A binder for the bacterial ribosomal silencing factor RsfS has to cover a surface on which greasy and charged side chains lie close together. The site spans helix, strand and loop, and burying its nonpolar groups risks stranding polar neighbors without water or a partner.

The target sequence is: MEMSAEKLVQLIAQRVYDRKGFNIMAIDVREVSSITDFLLIAEGNIERHVVAISEDIQDCMREIGEKPFRVEGRENGDWLVLDYLNIMIHLFIPEMREKYQLEKLWSNGKIVDLHIETDKSKSNAI

The starting design, a 90-residue minibinder, is: DESEEYENEINKYKSAMPKLAEIKNADEDEQVKILQEIYDIIKAAMESPYITRMMRYYLKRVVEYLAKLFSGSKNSKIKDLISKMAKLVQ

In silico complex, binder last:
């Protein structure tokens, strides 16, 4: 695959948005972390929605030949991590997002501009 | 209360992160010292009643990173510390 990890994060974020995920944020942690390069953080409404979003992400990643190093939390759906090594994707229900405050853990990283296309931004698409 | 205790767990993890960068460029004697410091941090965090599933996952990834970084080491103290860390995060 020749797509940059940042571009891949942007594509995953768009997929999350298209599946009605919300509060989508990504953090570049390459300068402050030895264990991963990018974090993507998002919410689903309820546990089943979180699981469904995770399945859609995995389908998208499989199409480009990527499978996760590890998936945890699918059984419960309140917090779920899709770990692709250089990209970690954290999905939460709102209560768990508020409790864990994962973005505080990585406050010294750099926010990634996701360029998510909404319905209004797509009205002029090619 | 719960928020404050969670902040303490985050701070423990954050105190280990600079040591991961430091250890790559350290000589072997310093690597042993830094690994001992990281081990103490991980042990305290894993034994906390406030540890979350998410923090357990991050600590597991830290240990896996260190195990890979030192996979070729012949230093018995380094191997012992890595083994002890692996047991903590299983």
């Amino acid at each position: 695959m020749e797509m940059s990890a940042e571009k891949l994060v942007q594509l995953i974020a768009q997929r999350v948005y298209d599946r009605k995920g919300f509060n989508i944020m990504a953090i570049d942690v390459r300068e402050v972390s030895s264990i991963t390069d990018f974090l993507l953080i998002a919410e689903g409404n309820i546990e089943r929605h979180v699981v469904a979003i995770s399945e859609d992400i995995q389908d998208c990643m499989r199409e480009i030949g990527e499978k996760p190093f590890r998936v945890e939390g699918r059984e419960n759906g309140d917090w779920l991590v899709l770990d692709y090594l250089n990209i970690m994707i954290h999905l939460f229900i709102p209560e768990m997002r508020e409790k864990y405050q994962l973005e505080k853990l990585w406050s010294n990283g750099k926010i990634v501009d996701l360029h998510i296309e909404t319905d209004k931004s797509k009205s002029n698409a090619i | 209360d719960e928020s404050e205790e969670y902040e303490n767990e985050i701070n423990k993890y954050k105190s280990a992160m600079p040591k991961l960068a430091e250890i790559k460029n350290a000589d072997e004697d310093e690597q042993v010292k830094i690994l001992q410091e990281i081990y103490d941090i991980i042990k305290a965090a894993m034994e906390s009643p406030y540890i979350t599933r998410m923090m357990r996952y991050y600590l597991k990834r830290v240990v896996e990173y260190l195990a890979k970084l030192f996979s070729g080491s012949k230093n018995s103290k380094i191997k012992d510390l890595i083994s002890k860390m692996a047991k903590l995060v299983q």

The binder meets the target mainly through its first and third helices. Every mutation is made in the binder, and each trial is built on and compared with the running best, initially the starting design. All structures and effects come from computational prediction, and none has been confirmed by experiment.

The first trial, I10->F, enlarges a side chain that rests on target L105. With it introduced, predicted affinity falls sharply. F10 reaches both L105 and W106 of the target, but the binder shifts, and its Y6 and K14 lose their hydrogen bonds to the target backbone. The ring probably needs more room than the original arrangement allows.

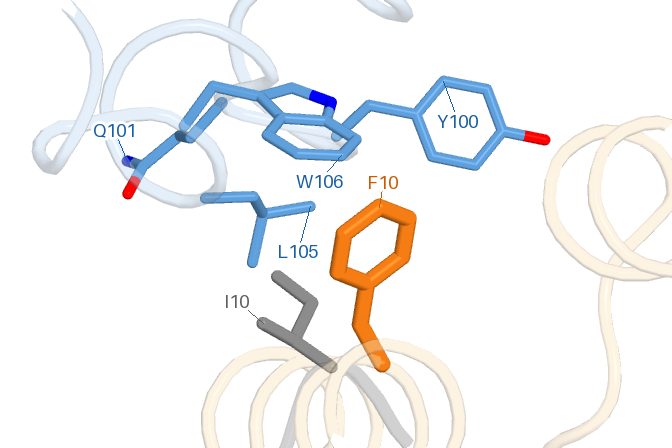
I10->F near target Y100, L105 and W106, with the old side chain gray, the new one orange and target residues blue. The close-ups each come from a single predicted structure, whose polar contacts are dashed; only those that persist from model to model count as bonds in the text.

In T52->S/Y58->F/E64->P, the original T52 touches target Y100, and E64 forms a salt bridge with target R70. Y58 sits among target I35, M88, L102 and L105 and hydrogen-bonds to H90 and W106. The variant's predicted binding falls far short of the running best, and the model cannot place it reliably. Proline inside the third helix is a plausible cause, since it cannot donate a backbone hydrogen bond, but the mutations are not separated.

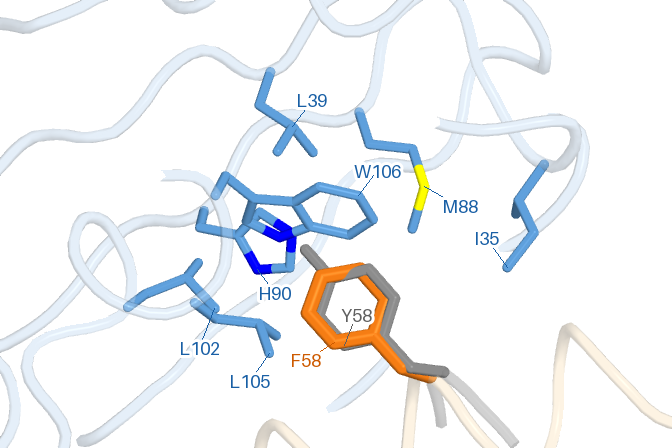
Y58->F among target I35, M88, H90, L102, L105 and W106.

K14->F/Y58->R/Y65->F alters Y58 again, along with K14, which touches target L105 and bonds to the K104 backbone, and Y65, which lies against target S34 and I35. The variant is predicted to bind far less strongly, with no dependable docking arrangement. Burying arginine's charge in the largely nonpolar pocket around position 58 may be costly.

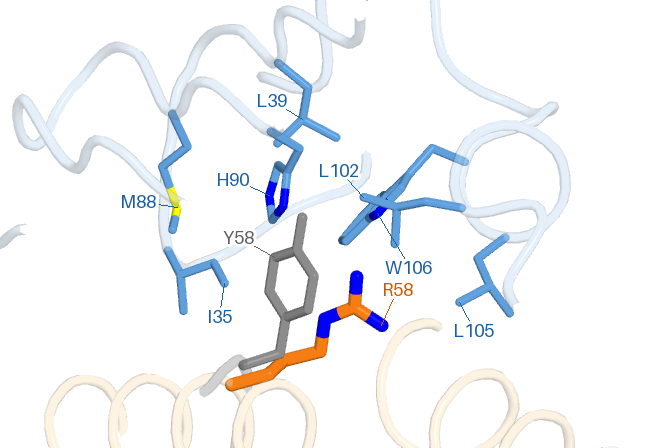
Y58->R among target I35, M88, H90, L102, L105 and W106.

E7->W/Y57->M/Y58->Q replaces E7, the salt-bridge partner of target K104, and two adjacent tyrosines. Y57 lies across target E72, W79 and V81 and hydrogen-bonds to R70 and D83, while Y58 fills its pocket. When this variant is modeled, the complex is greatly destabilized and its geometry becomes uncertain. Removing both rings and a charge pair probably strips away too much of the interface.

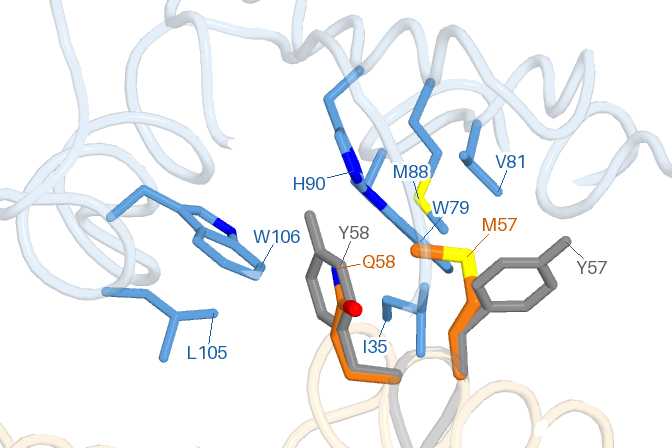
Y57->M/Y58->Q laid onto the earlier pose, near target I35, W79, V81, H90 and W106.

E2->Y/Y6->L/Y13->M remodels the first helix. E2 has no lasting target contact, Y6 touches target Y100 and bonds to its backbone, and Y13 leans on target L105 and W106. Engagement with the target likely intensifies, and the variant becomes the running best. Y2 now meets target K99, L6 touches Y100 and Q101, and M13 keeps L105. Binder S3 and K14 gain hydrogen bonds to target Q101 and S107, although K14 loses its bond to K104 and Y58 its bond to H90. Smaller residues at 6 and 13 may let the helix settle while Y2 extends its reach, but no single mutation can take the credit.

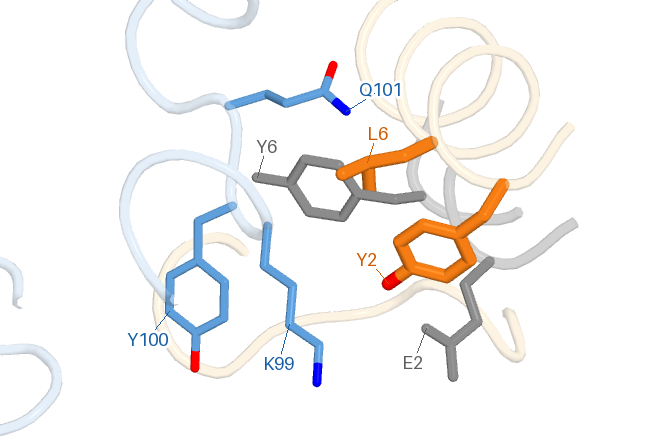
E2->Y and Y6->L beside target K99, Y100 and Q101.

M17->E puts a carboxylate in place of a methionine that contacts target L105 and W106. Predicted affinity improves, and E17 is carried forward. It hydrogen-bonds to target S33 and the backbone of S34, while binder K14 moves against W106. Because this mutation stands alone, the gain belongs to it. The likely explanation is that the serine loop offers hydrogen-bond donors that methionine makes little use of.

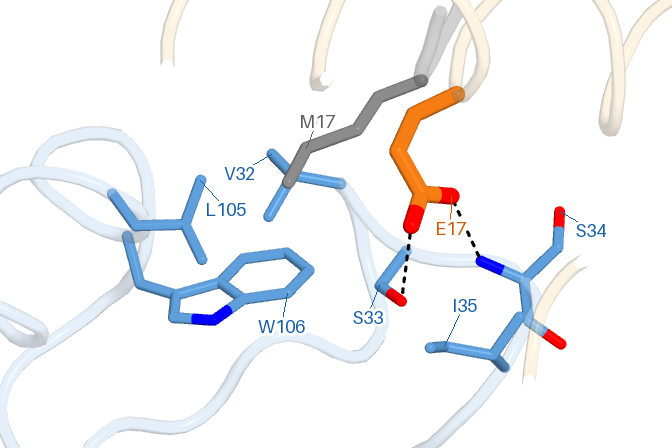
M17->E near target S33, S34, L105 and W106.

Y2->F/E17->G/V62->E changes Y2, which rests on target K99, the loop-binding E17, and V62, which only grazes target I35. With these mutations, computed affinity drops steeply. F2 retains K99 and E62 presses on I35, but G17 no longer holds the target. The lost hydrogen bonds, glycine's weak helix propensity and a charge against isoleucine could each contribute.

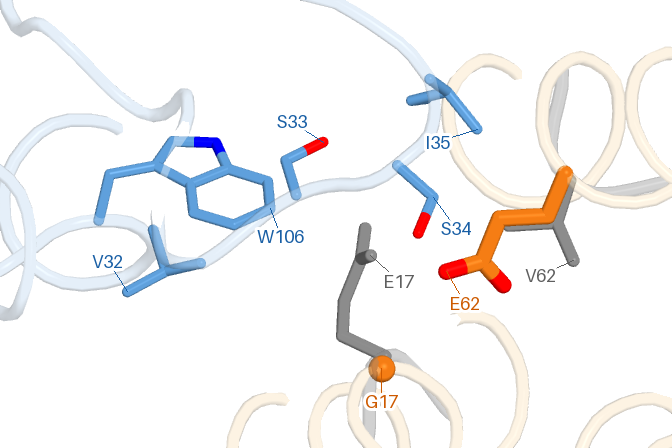
E17->G and V62->E near target S33, S34, I35 and W106.

In L6->R/R61->M/E64->A, the outgoing L6 touches target Y100, and E64 meets target F69 and R70. R61 pairs with target D83, bonds to the I35 backbone and lies along L85 and M88. Predicted binding is far below the running best, and no trustworthy complex emerges. Methionine and alanine cannot form the two salt bridges, which suggests a cause, although R6 may also interfere.

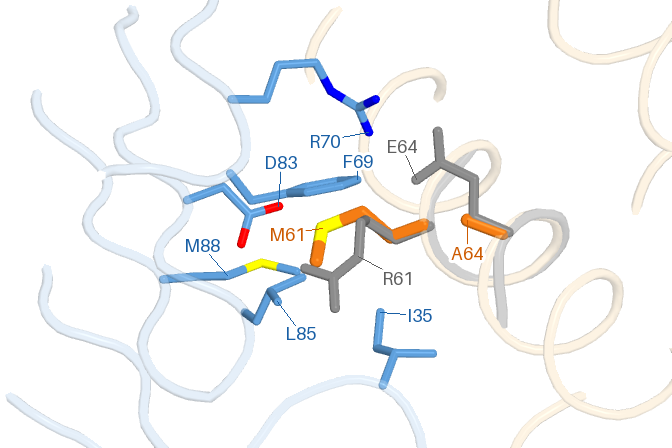
R61->M/E64->A laid onto the earlier pose, near target I35, F69, R70, D83 and M88.

Y2->L/R53->E/E64->D replaces the ring beside target K99, the glutamate paired with target R70, and R53, which forms a salt bridge with target D78, touches W79 and hydrogen-bonds to Y100. The variant is expected to bind less strongly than the running best. D64 preserves its salt bridge, but L2 loses K99 and E53 keeps only W79. An acid near target D78 plausibly turns attraction into repulsion.

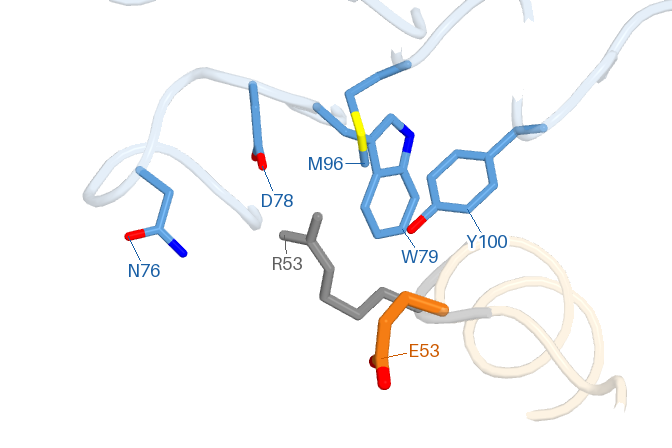
R53->E near target D78, W79 and Y100.

E7->F/E17->Q/K60->A removes three charges. E7 pairs with target K104, E17 holds the serine loop, and K60 pairs with target E72 while lying close to the like-charged R70. In the model, the complex is severely destabilized and has no well-defined arrangement. Glutamine can still hydrogen-bond, so the lost salt bridges may matter as much as the change at 17.

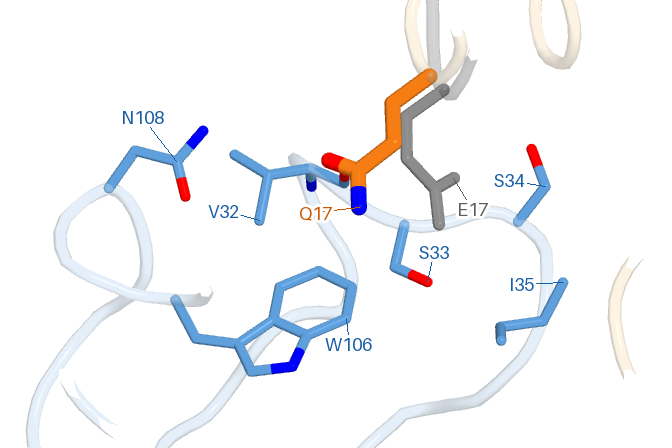
E17->Q laid onto the earlier pose, near target S33, S34, I35 and W106.

E7->D/L20->M/Y58->F makes conservative substitutions at E7, paired with target K104, at L20, against target S34, and at Y58, now touching target I35 and W106. Engagement with the target likely fades. D7 and M20 keep their partners, and F58 adds target L105, while binder K60 loses its salt bridge to E72. With so much preserved, the contacts do not clearly explain the decline.

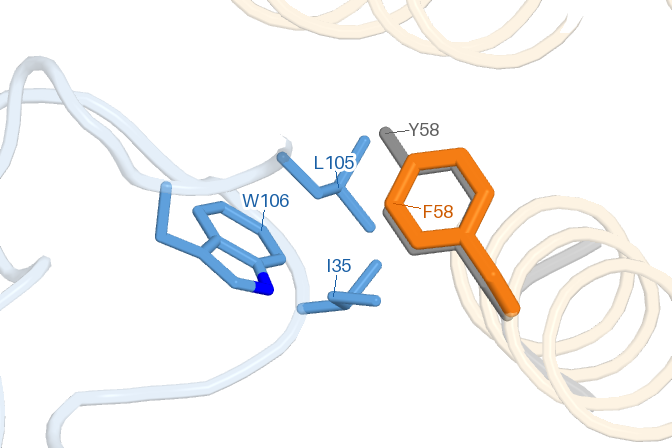
Y58->F beside target I35, L105 and W106.

T52->I alters a loop residue that sits against target Y100 just before the third helix. Predicted affinity is reduced. I52 still touches Y100, but binder M13 loses target L105 and K60 loses E72. Threonine's hydroxyl can cap the start of a helix and isoleucine cannot, so the cost may lie in the binder's own geometry.

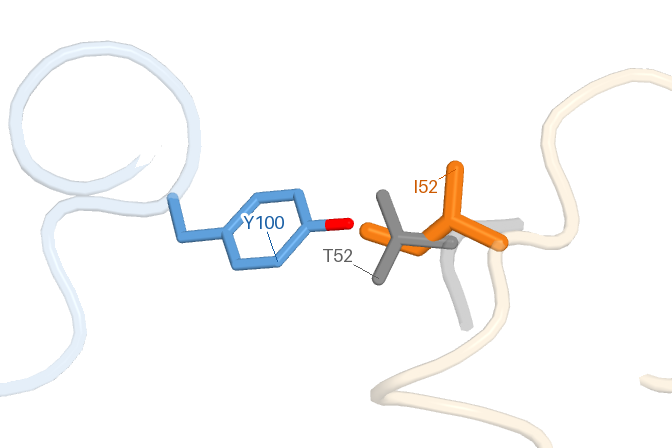
T52->I beside target Y100.

E17->M/L20->F/R61->K changes two residues facing target S33 and S34, plus the arginine linking target D83 to the I35 backbone. With these introduced, modeled affinity falls greatly, and the binder's placement is uncertain. Earlier designs dock with M17, so that reversal is unlikely to be the whole cause. F20 may crowd the loop, and lysine may be unable to span arginine's partners despite its matching charge.

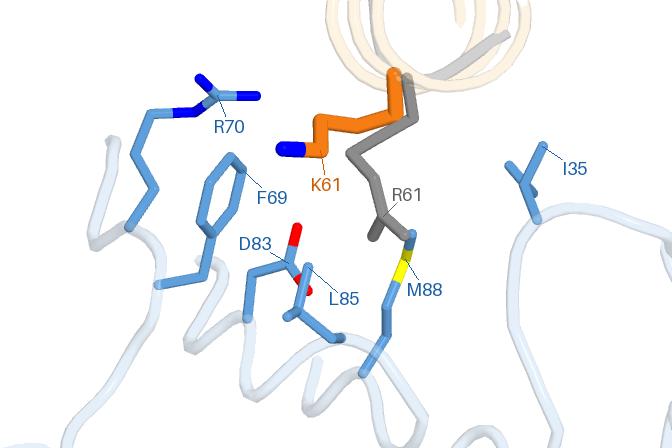
R61->K laid onto the earlier pose, near target I35, D83, L85 and M88.

E7->D/I10->P/L20->M revisits the partners of target K104, L105 and S34, respectively. The variant is predicted to underperform the running best by a wide margin. P10 and M20 keep their contacts, but D7 loses K104. The same D7 and M20 accompany a smaller decline when combined with F58, which points toward proline distorting the first helix.

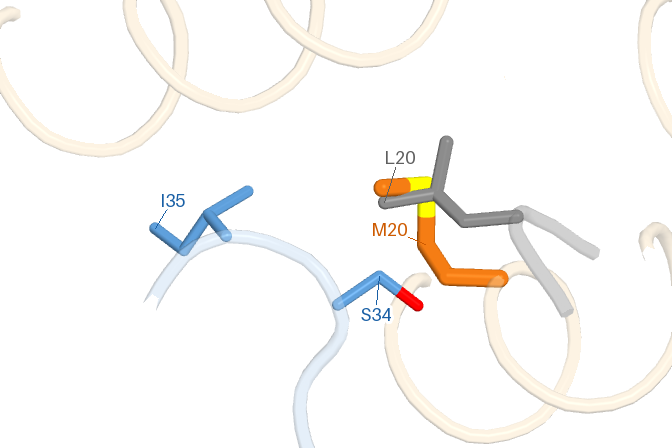
L20->M beside target S34 and I35.

M13->I/E64->P/Y65->P replaces M13 on target L105, E64 on target F69 and R70, and Y65 on target S34 and I35. The variant is expected to bind far less strongly, and the model finds no convincing fit. Consecutive prolines probably break the third helix, besides removing a salt bridge and an aromatic contact.

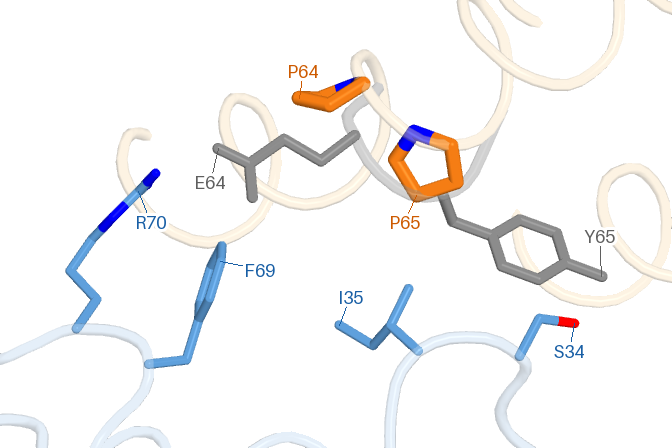
E64->P/Y65->P near target S34, I35, F69 and R70.

E5->S/M54->P/S71->K changes M54, which lies among target W79, Y100 and L102, and two residues with no persistent target contact. When it is modeled, the complex is stabilized, and the variant becomes the running best. P54 keeps methionine's partners and adds target F92, and binder Y2 gains a hydrogen bond to the K99 backbone. Position 54 is in the first turn of its helix, where proline needs no backbone hydrogen bond and can present a compact ring to aromatic neighbors. It is the likeliest contributor, though S5 and K71 could act indirectly.

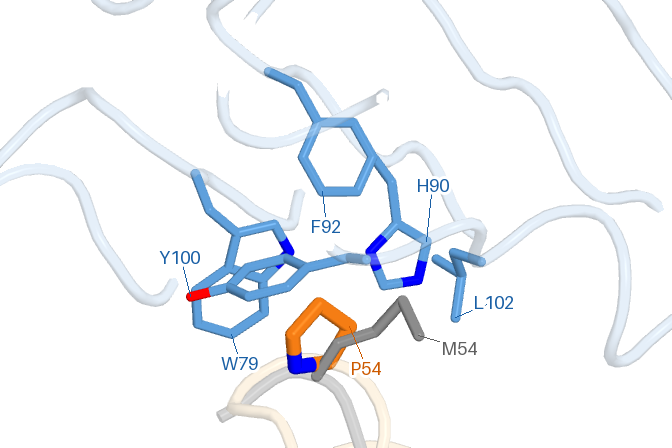
M54->P among target W79, F92, Y100 and L102.

This design is the overall best, with a confidently modeled interface and far stronger predicted binding than the start. It carries E2->Y/E5->S/Y6->L/Y13->M/M17->E/M54->P/S71->K.

Its sequence is: DYSESLENEINKMKSAEPKLAEIKNADEDEQVKILQEIYDIIKAAMESPYITRPMRYYLKRVVEYLAKLFKGSKNSKIKDLISKMAKLVQ

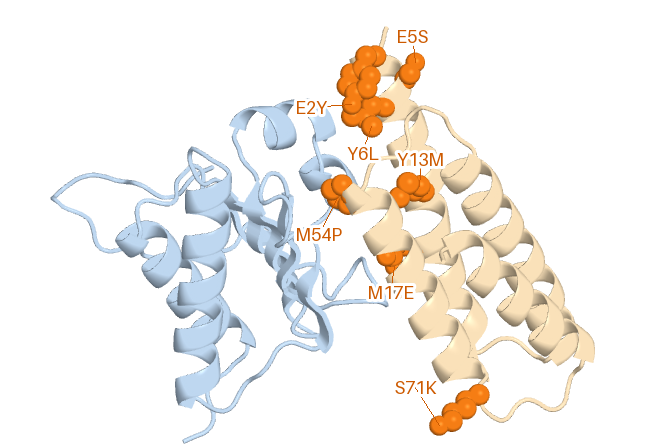
The final complex, with the target pale blue, the binder pale orange and side chains that differ from the start as orange spheres.

The predictions favor a binder with a nonpolar center and matched polar groups around it. On the first helix, they favor moderately sized nonpolar residues at 6, 10 and 13 along target Y100 to L105, tyrosine at 2 against K99, and glutamate at 17 for the S33 and S34 loop. Threonine suits position 52. On the third helix, the best design sets proline at 54 against the target's aromatic cluster and keeps tyrosines at 57 and 58 over the strands and the I35, L105 and W106 pocket. Its salt bridges join binder E7, R53, K60, R61 and E64 to target K104, D78, E72, D83 and R70, respectively.

The predictions disfavor a bulky ring at 10, isoleucine at 52, a charged or small polar residue at 58, removing or reversing the paired charges, and proline in the body of a helix. Only the preferences at 10, 17 and 52 rest on single mutations, and the rest are inferred from combined changes and modeled contacts.